Mutations in a nanobody designed against an RNase H type-1 domain

A phenylalanine on one of the target's helices, met by both CDR1 and CDR2 of the starting nanobody, marked the binding site. The target was an RNase H type-1 domain-containing protein from unclassified Elusimicrobiota. All structures and binding effects described here were predicted computationally, and none was measured.

Target sequence: MKKEKKLRIFIDGGSRGNPGHGACGAVFYGASGAVLSEEGKYLGRCTNNFAEYSGLRLALASAARIGAEELEIFSDSELLVKQYNGEYRVKDAALASMMEVIRTAAAGFKAVSLAHVPRAKNKEADRLVNRILDNARHAAPALDKTLAEENAPASKQAELF

Starting binder: EVQLVESGGGLVQPGGSLRLSCTTSTSLIFDLDIGWYRQAPGKQRELVASIFGDGSTEYADSMKGRFTISRDNARNTVFLEMNNLTTEDTAVYYCNAREGTATVDVYDYWGQGTQVTVSS

Structure prediction before any mutation:
Amino acid sequence: MKKEKKLRIFIDGGSRGNPGHGACGAVFYGASGAVLSEEGKYLGRCTNNFAEYSGLRLALASAARIGAEELEIFSDSELLVKQYNGEYRVKDAALASMMEVIRTAAAGFKAVSLAHVPRAKNKEADRLVNRILDNARHAAPALDKTLAEENAPASKQAELF
Amino acid sequence: EVQLVESGGGLVQPGGSLRLSCTTSTSLIFDLDIGWYRQAPGKQRELVASIFGDGSTEYADSMKGRFTISRDNARNTVFLEMNNLTTEDTAVYYCNAREGTATVDVYDYWGQGTQVTVSS
């Protein structure tokens, strides 16, 4: 991938139920307006707002790996945008902790902006998130009550003795 | 790859308390659903408690009211506070983490386990 100093990034996050199984995604555009890459992640059980925050965190981490210096980030979550820009207070403990991680990551760039866009202008990020959610094999990643047959690490159990 | 290290197990008298810790190798603990499981000799491994990325929790019915799961995001650590222990709580306790991928598959990560023994 060609090193890009400036990126335009569209993010999205959502869940099926609130809470429910969630996903986030980010679509990266270079100076030419062509899609450079897409990044997505299944999040397990979470709220819609948690998924939206996760999209921003994913975008910042990916942009850092690309070596970008300036980021224009777009989200269809008015709450995320206003909370990031300091217009709304973050009262939820998990979201507040995540916002601290987000702000630390953002400080590593020369410039970061986060602006709201209508959902109709966020189609590619929305499509990515929905593709992940549509393919989910687990309705919620509630941990199984019994894992002895499928996921137990038999060798690790023997080593613990 | 996520590594999990449990600690805090040991010998305790009935009615006593213990605090188990599970430290993760990742600073991205928000991406993980984390659960405590236990396995007594001759029994299947069973879920004790879960904490999800958004901080919400769930407990197995038999643990309700006695055990508390919590998370310290800054230290990448999940705790299990166990109170009013009985001999039926004797088991190896395991930390599990699940992390999703872009293809909706999940990876399971397991710790080595920590022994809890409740005996007079």

Residues are numbered sequentially along each chain, without an antibody numbering scheme. The phenylalanine was target F50. Beside it, the binder covered a target strand running from G40 to C46, which presented the positive side chains of K41 and R45, and reached a later stretch from N135 to L147. Every mutation was made in the binder and compared with the parent sequence, meaning the best design up to that point.

Trial 1. For the G53V, D54I, E58D and T101D variant, binding was expected to be weaker than that of the parent sequence, which was kept. Binder D54 had lain against target C46 and F50 and hydrogen-bonded to the T47 backbone, a bond that an isoleucine side chain cannot make. Binder E58 had paired with target R45, G53 had grazed target F50, and T101 had made a backbone hydrogen bond with target Y42. The variant could not be placed reliably, and no single mutation could be blamed.

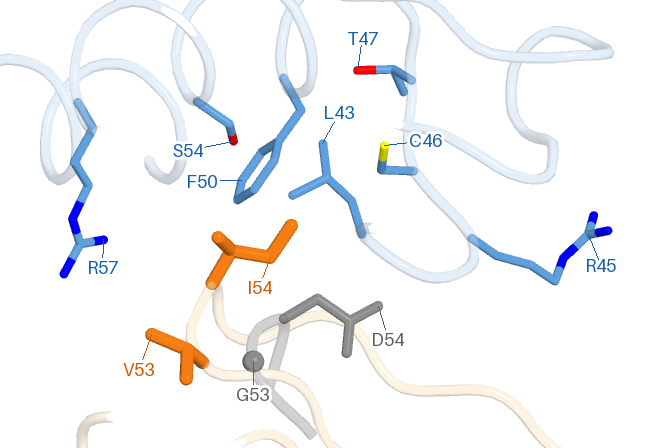
Binder D54I and G53V near target C46, T47 and F50, with old side chains in gray, new ones in orange and target residues in blue. Only one of the repeated predictions is pictured each time, with dashes for its possible hydrogen bonds; the text goes by what most predictions agree on, which may be fewer bonds.

Trial 2. Modeling suggested that, upon A102L, the binder lost affinity for the target. This CDR3 alanine had rested on target G40. No dependable structure emerged for the variant, but a methyl group lying against a glycine may leave little room for leucine. Alanine was retained.

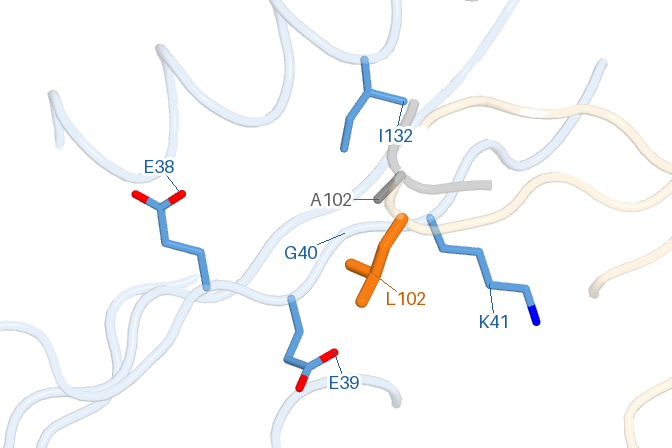
Binder A102L with target G40, K41 and I132.

Trial 3. The model indicated that E99G weakened the interface, and the mutation was dropped. Binder E99, in CDR3, had lain along target K41 and formed a salt bridge with it. Glycine removes the charge and also loosens the backbone. Either could have mattered, since the variant's placement was uncertain.

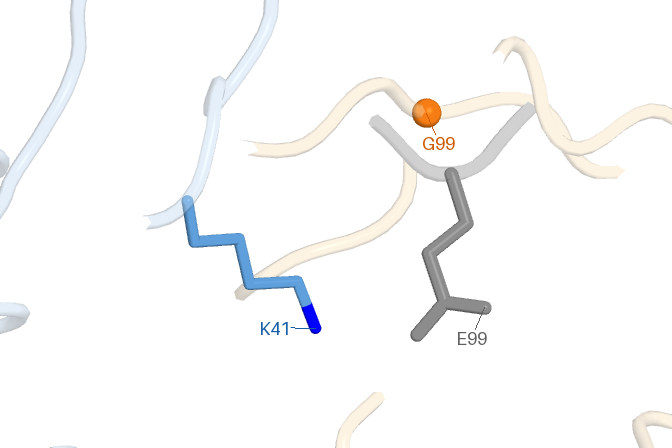
Binder E99G, laid onto the earlier design's pose, with target K41.

Trial 4. The prediction for F30Y was that it hurt binding, so the parent sequence stood. Binder F30, in CDR1, had nestled against target F50, S97 and M98. The added hydroxyl may have been too long or too polar for this largely nonpolar patch, although no reliable pose was available to show it.

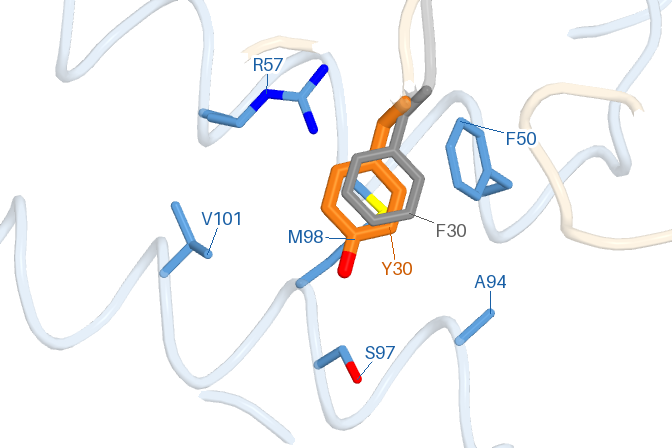
Binder F30Y with target F50, S97 and M98.

Trial 5. With G100Y introduced, binding was predicted to improve, and the mutation was carried forward. The CDR3 glycine had only brushed target K41 and Y42, whereas tyrosine lay along target Y42, L43 and G44. The binder shifted, bringing its F30 against target R57 and V101. Binder D31 lost its packing against target K41, E99 lost its salt bridge to that lysine, and T101 lost its backbone bond to target Y42. Covering the strand with a broad ring apparently outweighed these losses.

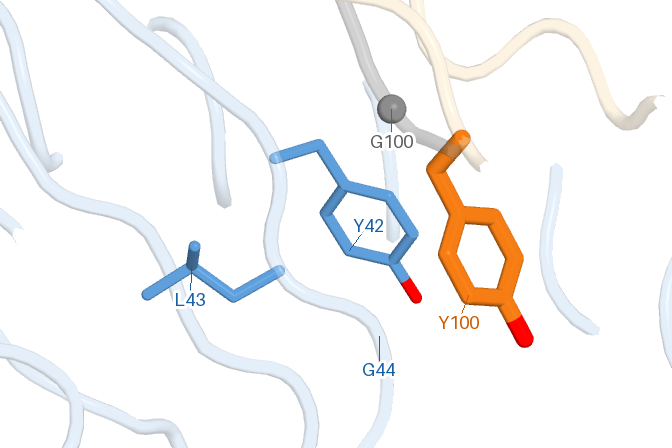
Binder G100Y with target Y42, L43 and G44.

Trial 6. For the L28K, D31P, D54W and V104Y variant, binding was expected to be far weaker, and the set was discarded. Lysine put a charge where binder L28 had touched target V101. Proline removed the acid that had paired with target K41 and R57, and tryptophan replaced the hydrogen-bond partner of target T47. Tyrosine added bulk where binder V104 had met target Y42 and A136. With no trustworthy pose, these possible costs could not be separated.

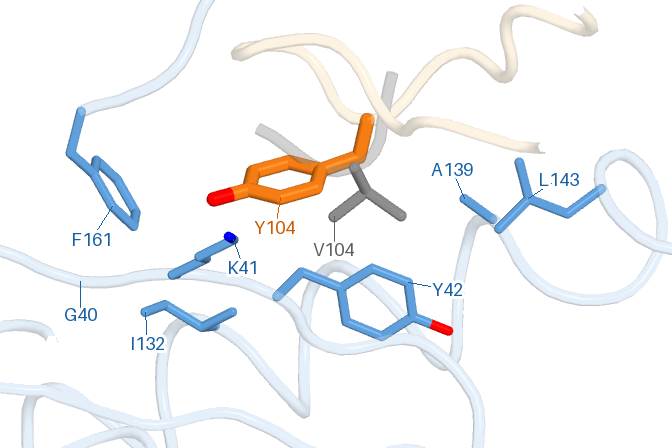
Binder V104Y, laid onto the earlier design's pose, with target Y42, I132, A139 and L143.

Trial 7. Modeling suggested that, upon F30P, F52Y, S56T and T57S, the binder lost much of its affinity, so none was kept. Binder F30 had contacted target F50, R57, M98 and V101, a spread that proline could hardly cover. In CDR2, F52 had leaned on target R45, while S56 and T57 had only skimmed it. F30P was the most drastic change chemically, but it was not tested alone and the variant had no well-defined placement.

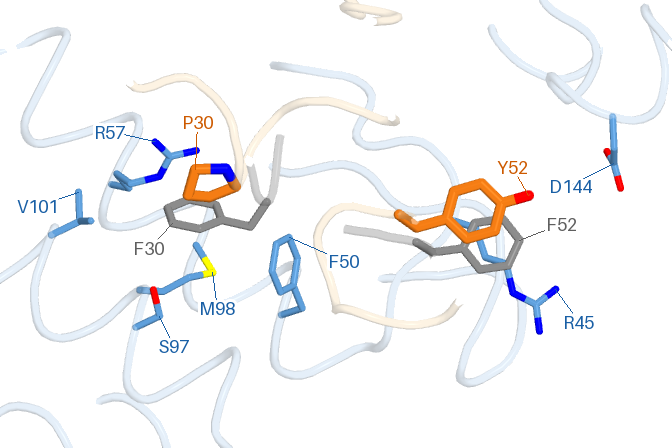
Binder F30P and F52Y with target R45, F50, R57, M98 and V101.

Trial 8. According to the model, F30L left the interface about as strong as before, and phenylalanine stayed. Leucine gave up the ring's contacts with target F50, R57, M98 and V101 and settled against target A94 and S97. The binder moved, and its D31 lost the salt bridge to target K41. Taken with F30Y, this suggested that nonpolar character mattered more here than an aromatic ring.

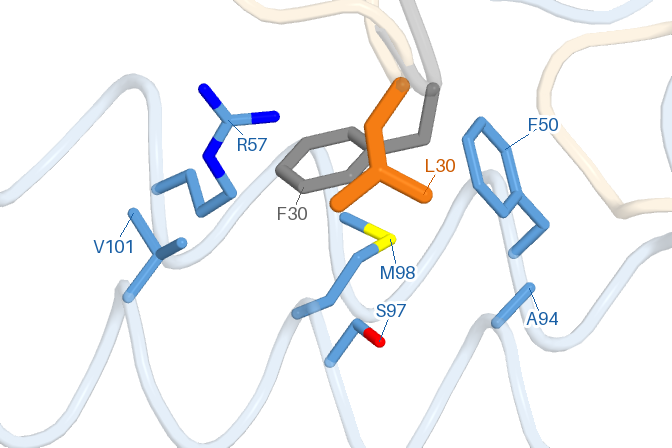
Binder F30L with target F50, A94, S97 and M98.

Trial 9. F52L seemed not to matter for predicted binding and was not adopted. Leucine lay against target R45 as phenylalanine had, although a shift in pose cost binder E58 its packing against the same arginine. The long side chain of arginine evidently offered a surface that either hydrophobic residue could use.

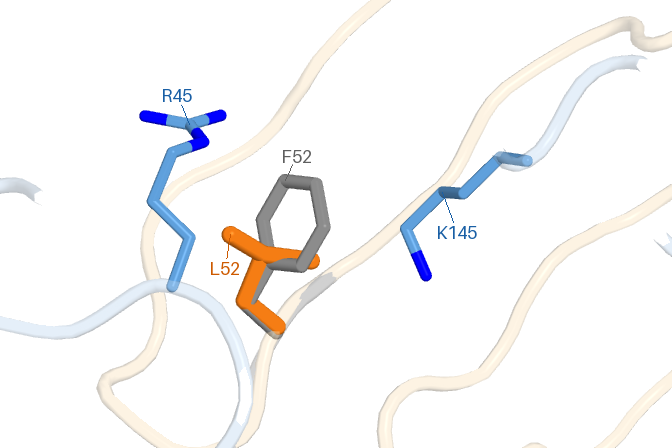
Binder F52L with target R45 and K145.

Trial 10. When R98Q was introduced, binding was predicted to weaken, and arginine was retained. Binder R98, in CDR3, had hydrogen-bonded to the backbone of target L143 and touched target L147. In the shifted pose, glutamine held no steady contact with the target. It can also donate hydrogen bonds, but it is shorter and uncharged, and may have lacked the reach.

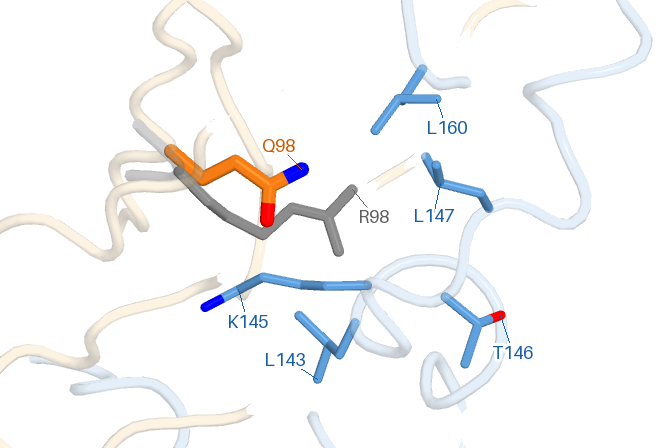
Binder R98Q with target L143, K145 and L147.

Trial 11. For the V106E variant, binding was expected to be on par with that of the parent sequence, which remained in place. The CDR3 valine had touched target L143, while glutamate, after a shift in pose, merely grazed target A140. Tolerance of so different a side chain suggested that this position was peripheral.

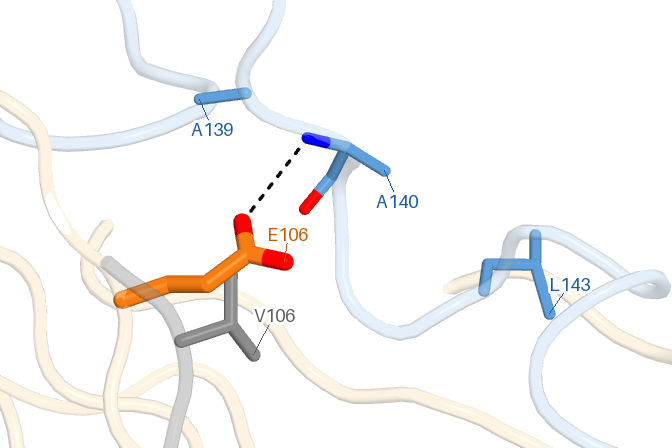
Binder V106E with target A139, A140 and L143.

Trial 12. Modeling suggested that, upon L28Y, the binder gained affinity, and this variant became the parent sequence. The CDR1 tyrosine kept leucine's contact with target V101 and also reached target R57, whose flat charged group is a common partner for aromatic rings. As the pose adjusted, binder F30 left those residues and gained target A94, while binder D31 lost its salt bridge to target K41. The gain may have come from neighbouring rings sharing the helical surface.

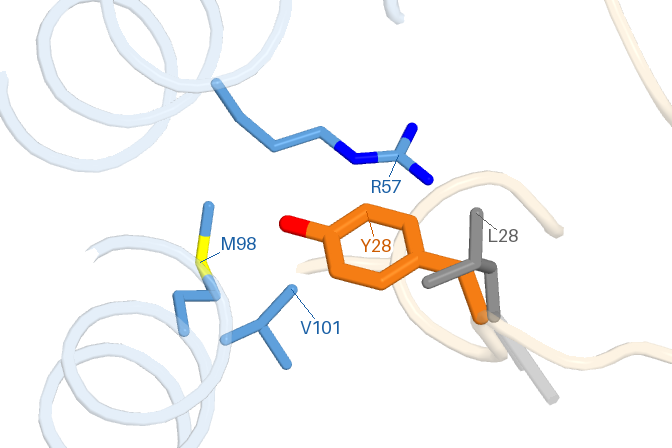
Binder L28Y with target R57, M98 and V101.

Trial 13. The model indicated that D33V, S50V, T103D and V104L together strengthened the interface greatly, and all were carried forward. Binder D33 and S50 had made only glancing contacts. Both valines now lay against target K145, with V33 also hydrogen-bonding to it through the backbone. Binder L104 kept target Y42, N135 and A136 and exchanged A139 for L143, while position 103 had no steady contact before or after. The new pose brought binder D31, Y100 and A102 against target K41, L143 and I132, respectively. Better nonpolar packing was a plausible cause, but no mutation could be credited individually.

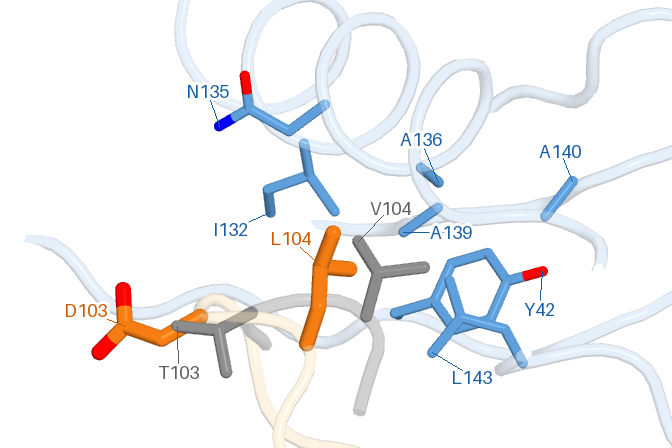
Binder V104L and T103D with target Y42, N135, A136 and L143.

Trial 14. A102L, tried on the new parent sequence, was predicted to hurt binding severely and was discarded. Alanine had fitted against target G40 and I132, whereas leucine only brushed G40. Binder Y100 also lost its backbone hydrogen bond to target K41. Consistent with trial 2, the larger side chain probably kept CDR3 from seating on the strand.

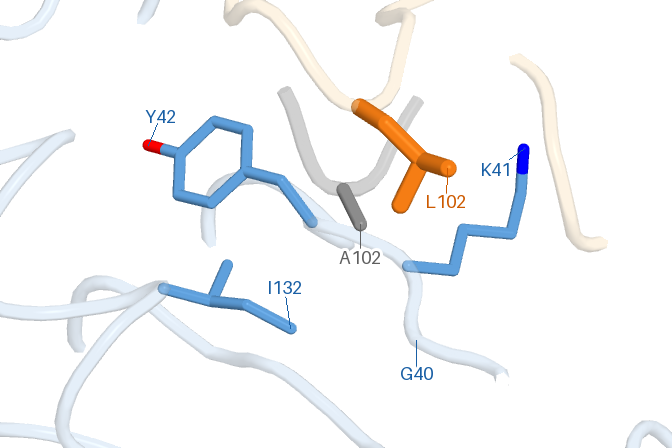
Binder A102L with target G40, K41 and I132.

Trial 15. With Y28L, D31G, F52N and L104T introduced, binding was predicted to weaken sharply, and the parent sequence was kept. Binder Y28 had covered target R57 and V101, D31 had touched target K41, F52 had met target R45, and L104 had lain among target Y42, N135, A136 and L143. Each replacement was smaller, so lost packing was a reasonable explanation, and Y28L undid an earlier gain. No credible pose was obtained to confirm this.

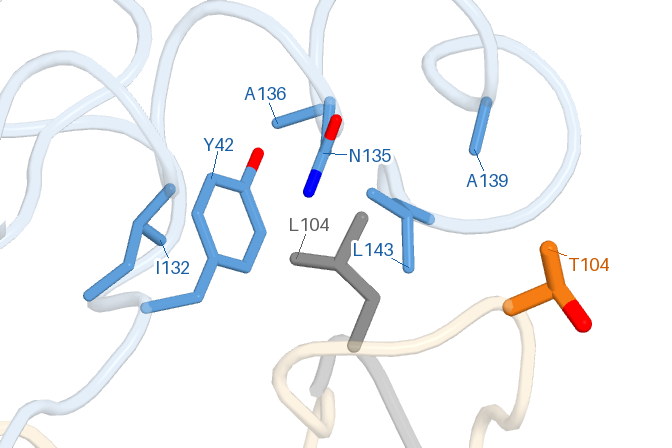
Binder L104T, laid onto the earlier design's pose, with target Y42, N135, A136 and L143.

Trial 16. For the G35R, E58F, Y59W and R98Y variant, binding was expected to be far weaker, and the set was dropped. Binder G35 had grazed target K145, and the new arginine formed a salt bridge with target E149. In the shifted pose, binder F58 and F52 touched target E150, while position 59 still had no steady contact. However, the E58 salt bridge to target R45 was gone, as were the R98 contacts with target L143 and K145. The new interactions apparently did not compensate.

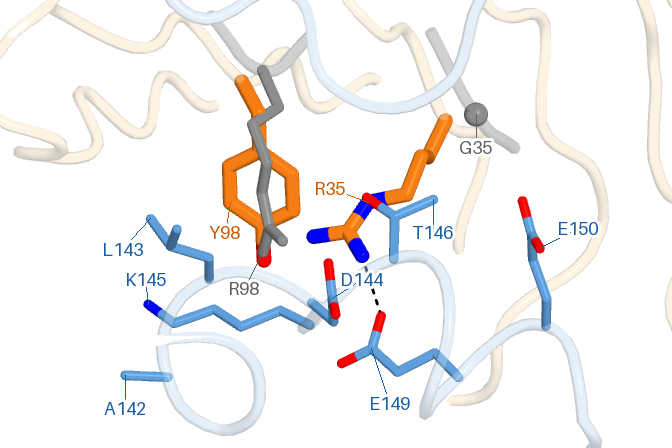
Binder R98Y and G35R with target L143, K145, E149 and E150.

Trial 17. Modeling suggested that, upon S27P, D54N, S56D and Y100F, the binder lost considerable affinity, and none was adopted. Binder Y100 had spanned target Y42 to G44, touched target L143, and hydrogen-bonded to target K41 and the L143 backbone. Phenylalanine kept only Y42. Binder N54 stayed against target C46 and F50 but moved its hydrogen bond from the T47 backbone to that of R45. Binder D56 turned a hydrogen bond with target R45 into a salt bridge, yet F52 and E58 no longer lay against that arginine. Binder P27 grazed target V101, while Y28 gained target A61 and F30 lost target A94. Loss of the tyrosine hydroxyl may have contributed, but it was not isolated.

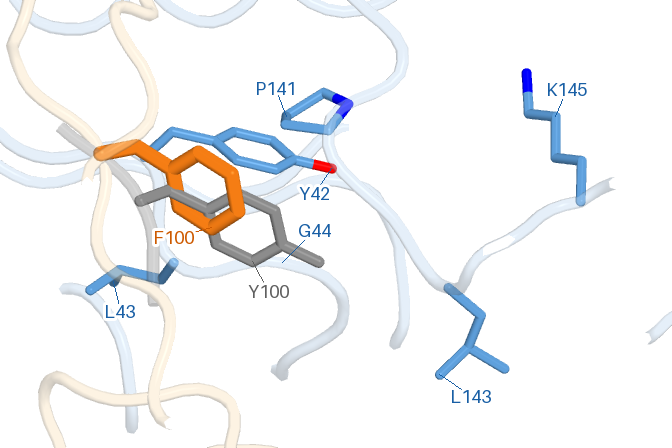
Binder Y100F with target Y42, L43, G44 and L143.

The best design was that of trial 13, carrying L28Y, D33V, S50V, G100Y, T103D and V104L. It was predicted to bind far better than the starting nanobody, with a confidently modeled interface.

Final binder: EVQLVESGGGLVQPGGSLRLSCTTSTSYIFDLVIGWYRQAPGKQRELVAVIFGDGSTEYADSMKGRFTISRDNARNTVFLEMNNLTTEDTAVYYCNAREYTADLDVYDYWGQGTQVTVSS

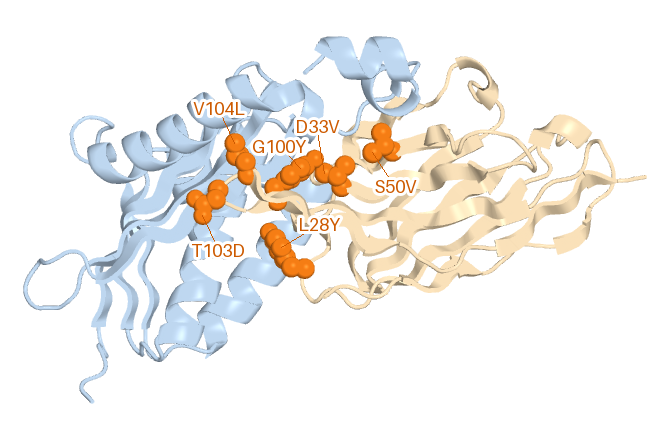
The final complex, with the target in pale blue, the binder in pale orange and the side chains that differ from the start as orange spheres.

The predictions favored a CDR3 seated closely on the target strand, with tyrosine at binder position 100 along target Y42 to G44, a small residue at 102 against target G40, and arginine at 98 reaching the target L143 backbone. In CDR1, they favored tyrosine at 28 against target R57 and V101, and phenylalanine or leucine at 30 on the neighbouring helical patch. Valines at 33 and 50 beside target K145, and leucine at 104 near target Y42 and L143, were supported only as a group with T103D.

Around target R45, binder position 52 accepted phenylalanine or leucine. The best design also kept acids at 54, 58 and 99, facing the target T47 backbone, R45 and K41. Only E99 was tested alone, and its salt bridge came and went between poses. Position 106 appeared permissive. The predictions disfavored leucine at 102, tyrosine at 30, glutamine at 98 and glycine at 99, and new salt bridges did not rescue variants that had given up established contacts.